A phenylalanine sits in a loop of this target, a bacterial thioredoxin domain-containing protein, with an arginine on a helix nearby. The binder is a helical miniprotein of 65 residues. All structures here are modeled, so read every effect on binding as a prediction, not a measurement.

Target sequence: MAFPVLDQFRFHHVLAETPGTALVMFTSEGCGSCGHWKRVLTEYQARHPDLAIFEVDAGHDLALAREFHVFHLPALFLFHNGQFHASVQSEAHLERLRAAIAHALAQPAQEAP

Starting binder: MLSPEKRALLRRFLERQRDYLRQGNMEAAFYDVFGEDSEEGREIERLFEEFPEEAWDIMEEVLRQ

Co-folded model of the target and the binder:
Amino acid sequence: MAFPVLDQFRFHHVLAETPGTALVMFTSEGCGSCGHWKRVLTEYQARHPDLAIFEVDAGHDLALAREFHVFHLPALFLFHNGQFHASVQSEAHLERLRAAIAHALAQPAQEAP
Amino acid sequence: MLSPEKRALLRRFLERQRDYLRQGNMEAAFYDVFGEDSEEGREIERLFEEFPEEAWDIMEEVLRQ
């Protein structure tokens, strides 16, 4: 299943109006690991239906890629109650992702890019 | 501020990758930065990290050509 794609015109508005926790994945065409990540995220969301997941096409939306300083893919960012919370680093595994998200949410919000 | 030498290095790299960048294939465009662990790749990464505004300006200039 594909995740909703946000472009530079919808990104900030949609996220500001999304309650709870949202994860944003920046991808592009040719990203070898992004397919596996999408499968992991699909399964993750089935287990955690309260997590909103969005995708950004970093290869075509250079304004967003520039704003978040993204060129190494995939890049994962966590939003909480409409506000930027953290950049997330994790292996593409359900438990690793759960632990990374839990750890990030236990910390104060990072400075937005 | 980027030195003229490092600006030229970055422009040459991005011009080489222009077709991939225009296709939206960032993975292929930056494979030499992250996939090969080359000296050029490490320098490009440093330039984007240390001078992000200038590096992105150059990328946009390359894509406008």
């Amino acid at each position: 299943m594909a995740f909703p794609v946000l472009d530079q015109f919808r990104f900030h508005h949609v996220l500001a109006e999304t309650p709870g926790t949202a994860l944003v994945m920046f991808t592009s065409e040719g990203c070898g690991s992004c397919g596996h990540w999408k499968r992991v995220l699909t399964e993750y969301q089935a287990r955690h239906p309260d997590l909103a997941i969005f995708e950004v096409d970093a290869g075509h939306d250079l304004a967003l890629a520039r704003e978040f300083h993204v060129f190494h893919l995939p890049a994962l960012f966590l939003f909480h109650n409409g506000q930027f919370h953290a950049s997330v680093q994790s292996e593409a595994h359900l438990e690793r992702l759960r632990a990374a998200i839990a750890h990030a949410l236990a910390q104060p919000a990072q400075e937005a890019p | 501020m980027l030195s003229p030498e490092k600006r030229a290095l970055l422009r040459r790299f991005l011009e080489r990758q222009r077709d991939y960048l225009r296709q939206g294939n960032m993975e292929a465009a930056f494979y030499d930065v992250f996939g090969e662990d080359s000296e050029e790749g490490r320098e490009i990464e440093r330039l984007f990290e240390e001078f992000p505004e200038e590096a992105w300006d150059i990328m946009e200039e390359v894509l406008r050509q």

Each variant is made from the running best, initially the starting binder, and compared with it.

Problem: How does swapping asparagine 25 to histidine and phenylalanine 34 to glutamine alter the predicted interaction?

Solution: It leaves it about the same. In a binder loop, His25 keeps asparagine's packing on target Glu29 and adds a hydrogen bond to it. In helix 2, Gln34 gives up the ring's contact with target Phe71 and His72. A gain may offset a loss, but neither swap is tested alone, and neither is kept.

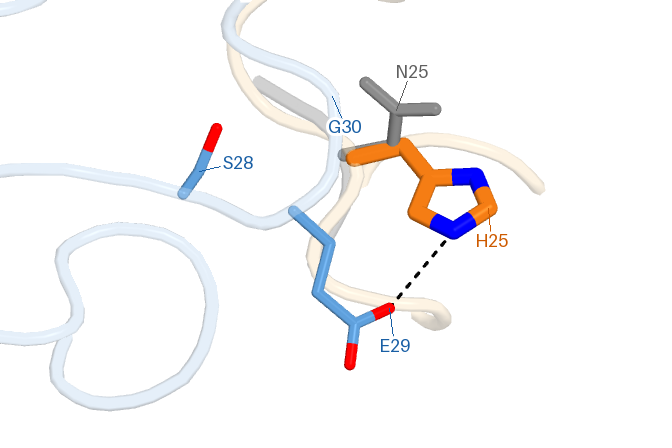
Asparagine 25 to histidine near target Ser28, Glu29 and Gly30, with the old side chain gray, the new one orange and target residues blue. Dashes in these pictures mark polar contacts in a single prediction; the text counts only contacts that most of the models share.

Problem: Does leucine 2 to isoleucine undermine what the running best already does well?

Solution: No, predicted binding keeps pace. Neither side chain makes lasting contact with the target from this loop position, and the starting binder stays.

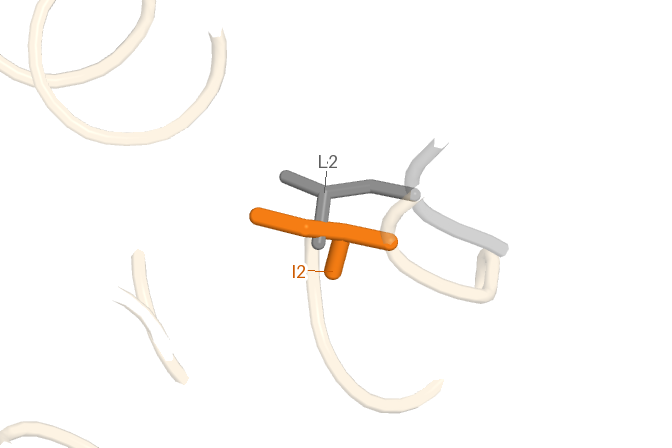
Leucine 2 to isoleucine, with no target residue near enough to draw.

Problem: How does tryptophan 56 to tyrosine look for binding?

Solution: Promising: predicted binding improves. This helix 4 position still packs against target Ala65 and Arg66, and now hydrogen-bonds to the backbone of target Val70. Binder Glu53 also gains a hydrogen bond to target His69. Tyrosine probably suits the spot because it pairs a flat packing surface with a hydroxyl at its tip. This variant becomes the running best.

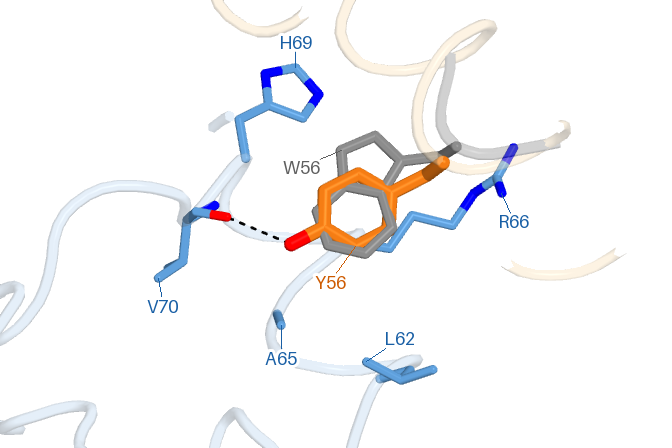
Tryptophan 56 to tyrosine beside target Leu62, Ala65, Arg66, His69 and Val70.

Problem: True or false: glutamate 27 to phenylalanine strengthens binding.

Solution: False; predicted binding gets weaker. Glu27, in helix 2, lies against target Gly30 and Cys31. The variant cannot be placed reliably on the target, so a poor fit of the bulky ring against that loop is only a guess.

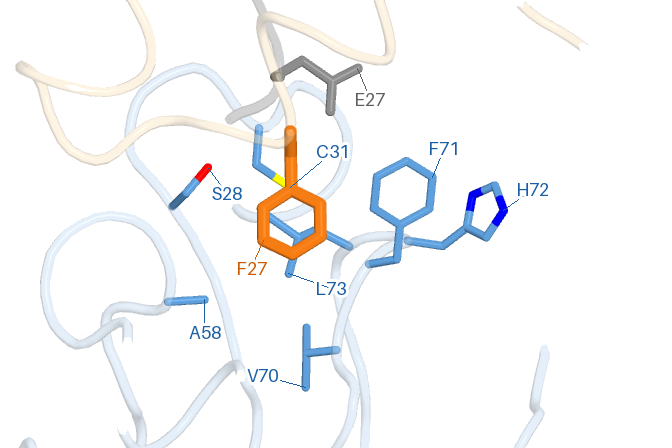
Glutamate 27 to phenylalanine, overlaid on the earlier pose near target Ser28, Cys31 and Phe71.

Problem: Predict the consequence of leucine 2 to isoleucine plus phenylalanine 48 to leucine for target engagement.

Solution: Much stronger engagement is expected. Ile2 remains away from the target and made no difference alone, which points to Leu48 in helix 3. Like the ring it replaces, it packs on target Phe71. Binder Met26 and Pro52 now reach Phe71 too, and Met26 adds target Val70, while binder Glu45 loses Phe71 and His72. The smaller leucine may let its neighbors close around the target's ring. Both swaps join Tyr56 in the running best.

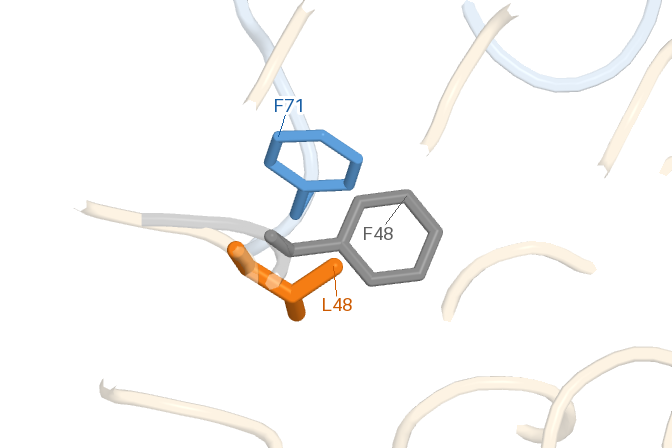
Phenylalanine 48 to leucine beside target Phe71.

Problem: Is the glutamate 53 to arginine variant a stronger binder than the running best, or a weaker one?

Solution: A weaker one, by prediction. From helix 4, Glu53 forms a salt bridge with target Arg66 and a hydrogen bond with His69. Arg53 makes neither and only grazes Arg66. A new backbone hydrogen bond between binder Tyr56 and Arg66 apparently cannot make up for the missing acid.

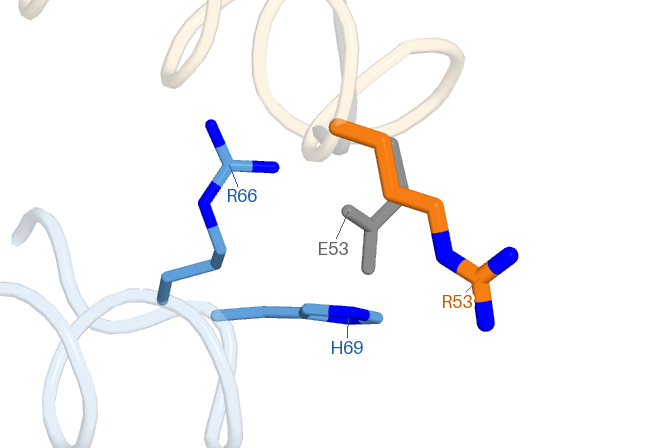
Glutamate 53 to arginine near target Arg66 and His69.

Problem: How does phenylalanine 30 to threonine alter the interaction?

Solution: The modeled interaction is greatly diminished. Phe30, in helix 2, rests on target Phe71, whereas threonine only brushes Phe71 and His72. Binder Met26 also loses target Ala58 and Val70, and binder Glu27 loses its backbone hydrogen bond to target Ser28. The ring seems to help seat this whole stretch of helix.

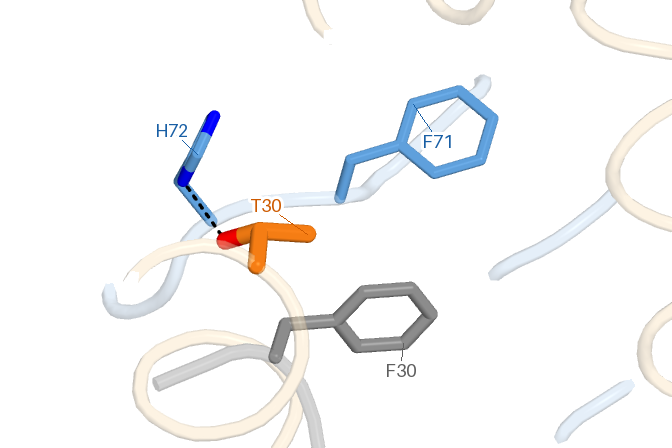
Phenylalanine 30 to threonine near target Phe71 and His72.

Problem: Does leucine 21 to arginine undermine what the running best does well?

Solution: Yes, predicted binding suffers badly. Leu21, in helix 1, makes only glancing contact with target Gly59, and the variant yields no dependable model of the complex. So slight a contact does not explain the loss.

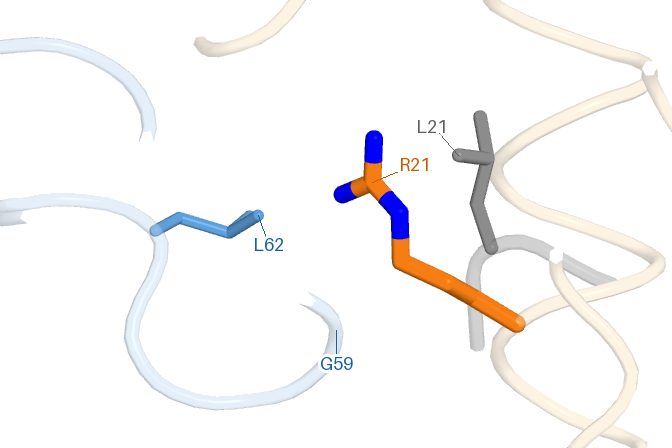
Leucine 21 to arginine, overlaid on the earlier pose near target Gly59 and Leu62.

Problem: How does leucine 21 to valine look for binding?

Solution: Very poor; predicted binding deteriorates sharply. Val21 has no lasting contact with the target. Binder Tyr56 picks up target His69, but binder Met26 loses its backbone hydrogen bond to target Ser28 and its packing on Ala58 and Val70. Since both a charged and a shorter nonpolar replacement do badly, leucine's particular shape may support the binder's structure around Met26.

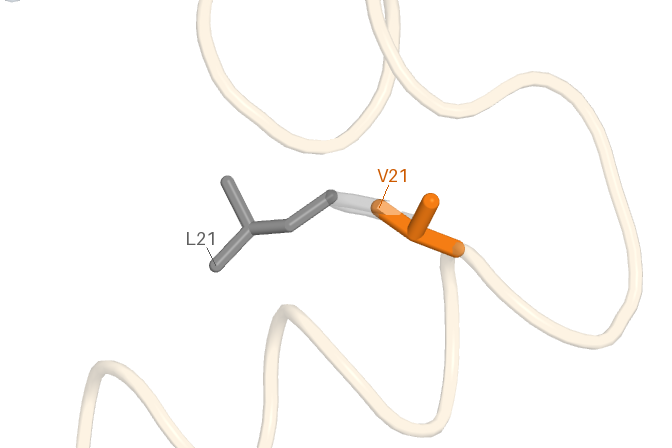
Leucine 21 to valine, with the old binder overlaid on the new pose and no target residue within drawing range.

Problem: True or false: glutamate 60 to proline strengthens binding.

Solution: False; predicted binding gets far weaker. The salt bridge to target Arg66 disappears, as does binder Tyr56's hydrogen bond to the backbone of target Ala65, despite some new packing by Tyr56 and binder Glu53. Proline lacks a backbone NH and may also distort helix 4, so charge need not be the whole explanation.

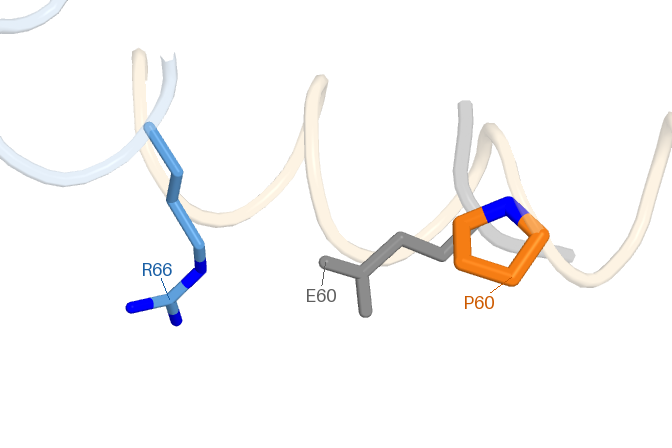
Glutamate 60 to proline near target Arg66.

Problem: Predict the consequence of glycine 24 to threonine for target engagement.

Solution: Much weaker engagement is expected. Gly24, in the loop before helix 2, skims target Ser28, Glu29, Gly59 and His60. With threonine, those contacts fade and the binder shifts. It gains contacts with target His69, Phe71 and His72, but its Met26 lets go of target Ser28, Ala58 and Val70. This turn may need glycine's small size or backbone freedom.

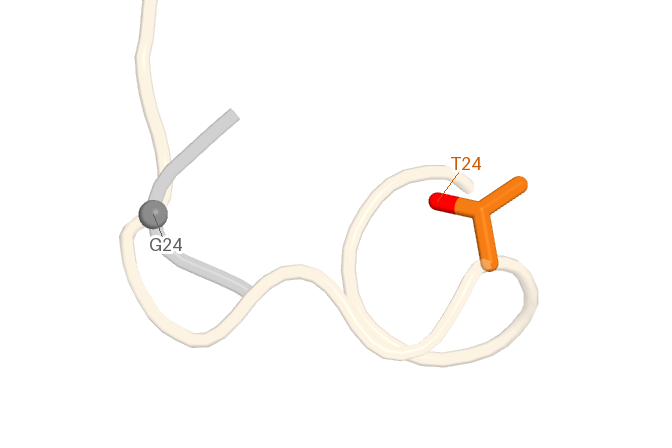
Glycine 24 to threonine, with the old binder overlaid on the new pose and no target residue close enough to show.

Problem: Is the phenylalanine 34 to isoleucine variant a stronger binder than the running best, or a weaker one?

Solution: A far weaker one, as modeled. Ile34 keeps target His72 but loses Phe71. Binder Met26 also loses target Val70, while binder Glu27 and Glu45 rearrange their contacts. The ring's reach probably matters in this design. Glutamine was tolerated here earlier, but alongside His25 and before Tyr56 and Leu48 arrived, so the need may depend on context.

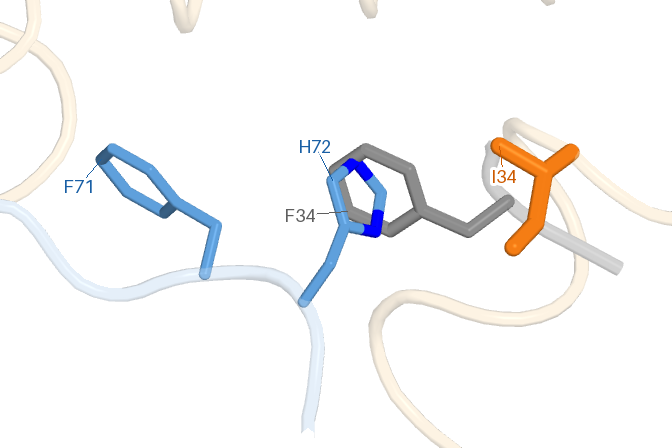
Phenylalanine 34 to isoleucine beside target Phe71 and His72.

Problem: How does tyrosine 56 to histidine alter the interaction?

Solution: The predicted interaction is severely diminished. In the running best, Tyr56 hydrogen-bonds to the backbone of target Ala65 and Val70 and packs against Ala65, Arg66 and Phe71. The variant's placement is uncertain, but histidine is plausibly too short to span these partners.

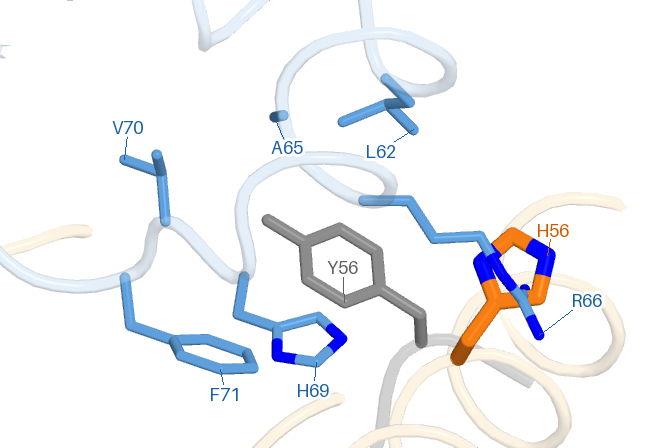
Tyrosine 56 to histidine, overlaid on the earlier pose near target Ala65, Arg66, Val70 and Phe71.

Problem: Does leucine 48 to alanine with leucine 63 to methionine undermine what the running best does well?

Solution: Yes, predicted binding drops steeply. Leu48 packs on target Phe71, while Leu63, in helix 4, just grazes target Leu62. Alanine could leave a gap beside Phe71, but with simultaneous swaps and no trustworthy pose, neither can be singled out.

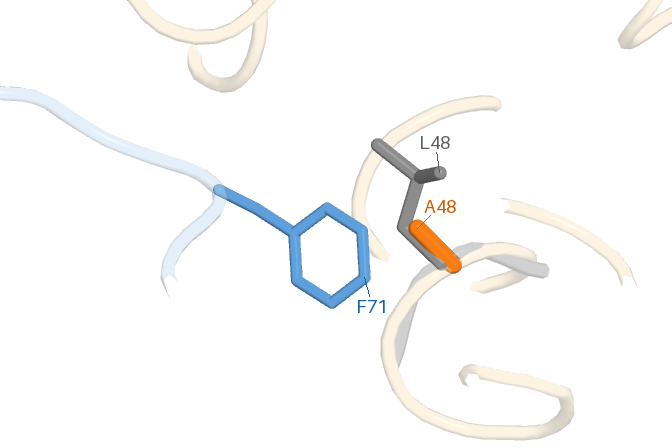
Leucine 48 to alanine near target Phe71.

Problem: How does glutamate 53 to glutamine look for binding?

Solution: Very poor; predicted binding falls a long way, and no convincing pose emerges. Glutamine keeps glutamate's shape but cannot form its salt bridge with target Arg66. Together with the arginine variant, this suggests that the negative charge matters. The contacts do not explain why glutamine fares worse than arginine.

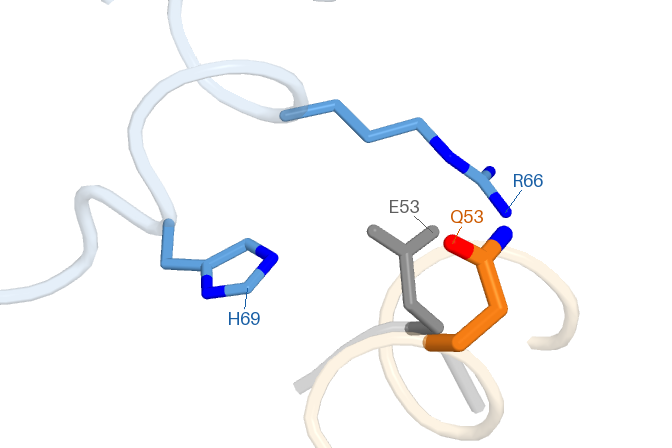
Glutamate 53 to glutamine, overlaid on the earlier pose near target Arg66 and His69.

Problem: True or false: tyrosine 56 to leucine strengthens binding.

Solution: False; computed binding gets much weaker, with no reliable pose. Leucine's side chain cannot hydrogen-bond to the backbone of target Ala65 or Val70. Taken with tryptophan and histidine, it suggests that the position needs a large ring, ideally tipped with a hydroxyl.

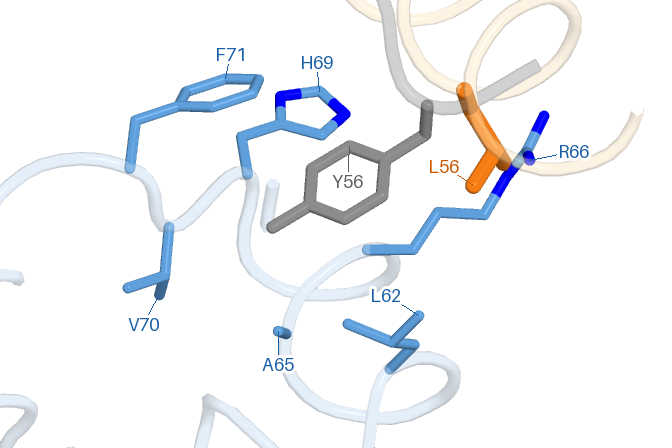
Tyrosine 56 to leucine, overlaid on the earlier pose near target Ala65, Arg66, Val70 and Phe71.

Problem: Predict the consequence of phenylalanine 30 to tyrosine plus glutamate 60 to glutamine for target engagement.

Solution: Much weaker engagement is expected. Tyr30 adds a hydroxyl to a ring that packs on target Phe71, and Gln60 removes a charge that pairs with target Arg66. Either could be responsible, and the modeled complex is too uncertain to tell.

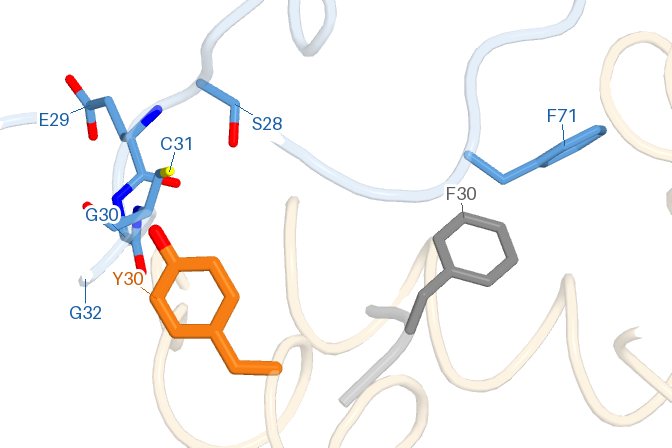
Phenylalanine 30 to tyrosine, overlaid on the earlier pose near target Ser28 through Gly32 and Phe71.

Problem: Is the methionine 26 to tyrosine variant a stronger binder than the running best, or a weaker one?

Solution: A weaker one, by prediction. In helix 2, Met26 packs against target Ala58, Val70, Phe71 and Leu73. Tyrosine keeps all but Val70 and hydrogen-bonds to Ala58's backbone. However, the backbone hydrogen bonds from binder positions 26 and 27 to target Ser28 both vanish, and new contacts by binder Glu27 and Tyr56 do not compensate. Flexible methionine probably fits this nonpolar patch better than a rigid ring.

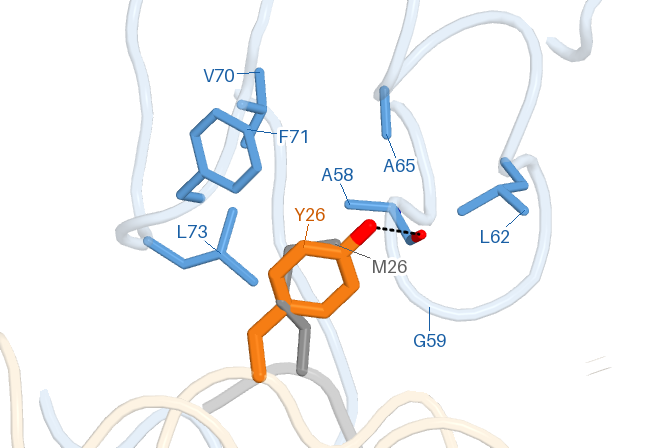
Methionine 26 to tyrosine among target Ala58, Val70, Phe71 and Leu73.

The best design overall carries leucine 2 to isoleucine, phenylalanine 48 to leucine and tryptophan 56 to tyrosine. Its interface is modeled with confidence, and it is predicted to bind far better than the starting binder.

Final binder: MISPEKRALLRRFLERQRDYLRQGNMEAAFYDVFGEDSEEGREIERLLEEFPEEAYDIMEEVLRQ

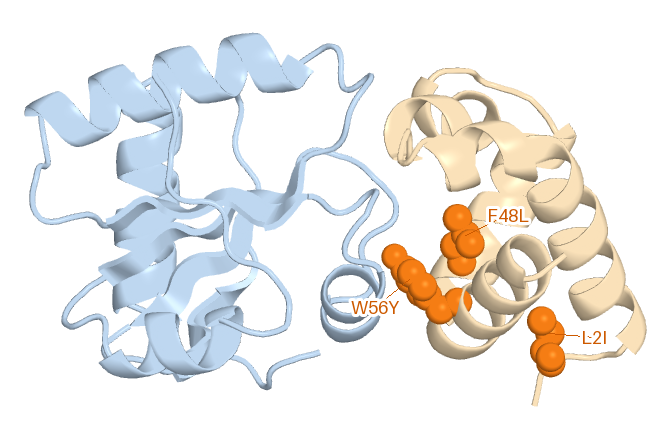
The final complex, with the target pale blue, the binder pale orange and side chains that differ from the start as orange spheres.

The predictions favor a binder that surrounds target Phe71 with nonpolar side chains: phenylalanines at 30 and 34 and leucine at 48, joined by Met26, Pro52, Ala55 and Met59. They favor acids facing target Arg66, supplied by Glu53, Asp57 and Glu60, with the clearest evidence at 53. Position 56 does best as a tyrosine that both packs and bonds to the target's backbone. Binder Met26 and Glu27 hold target Ser28 through backbone hydrogen bonds, apparently helped by Leu21 and Gly24 despite their slight contacts.

The same predictions argue against bulky rings at 26 or 27, smaller side chains at 30, 34 or 56, removing the acid at 53, proline at 60, and disturbing Leu21 or Gly24.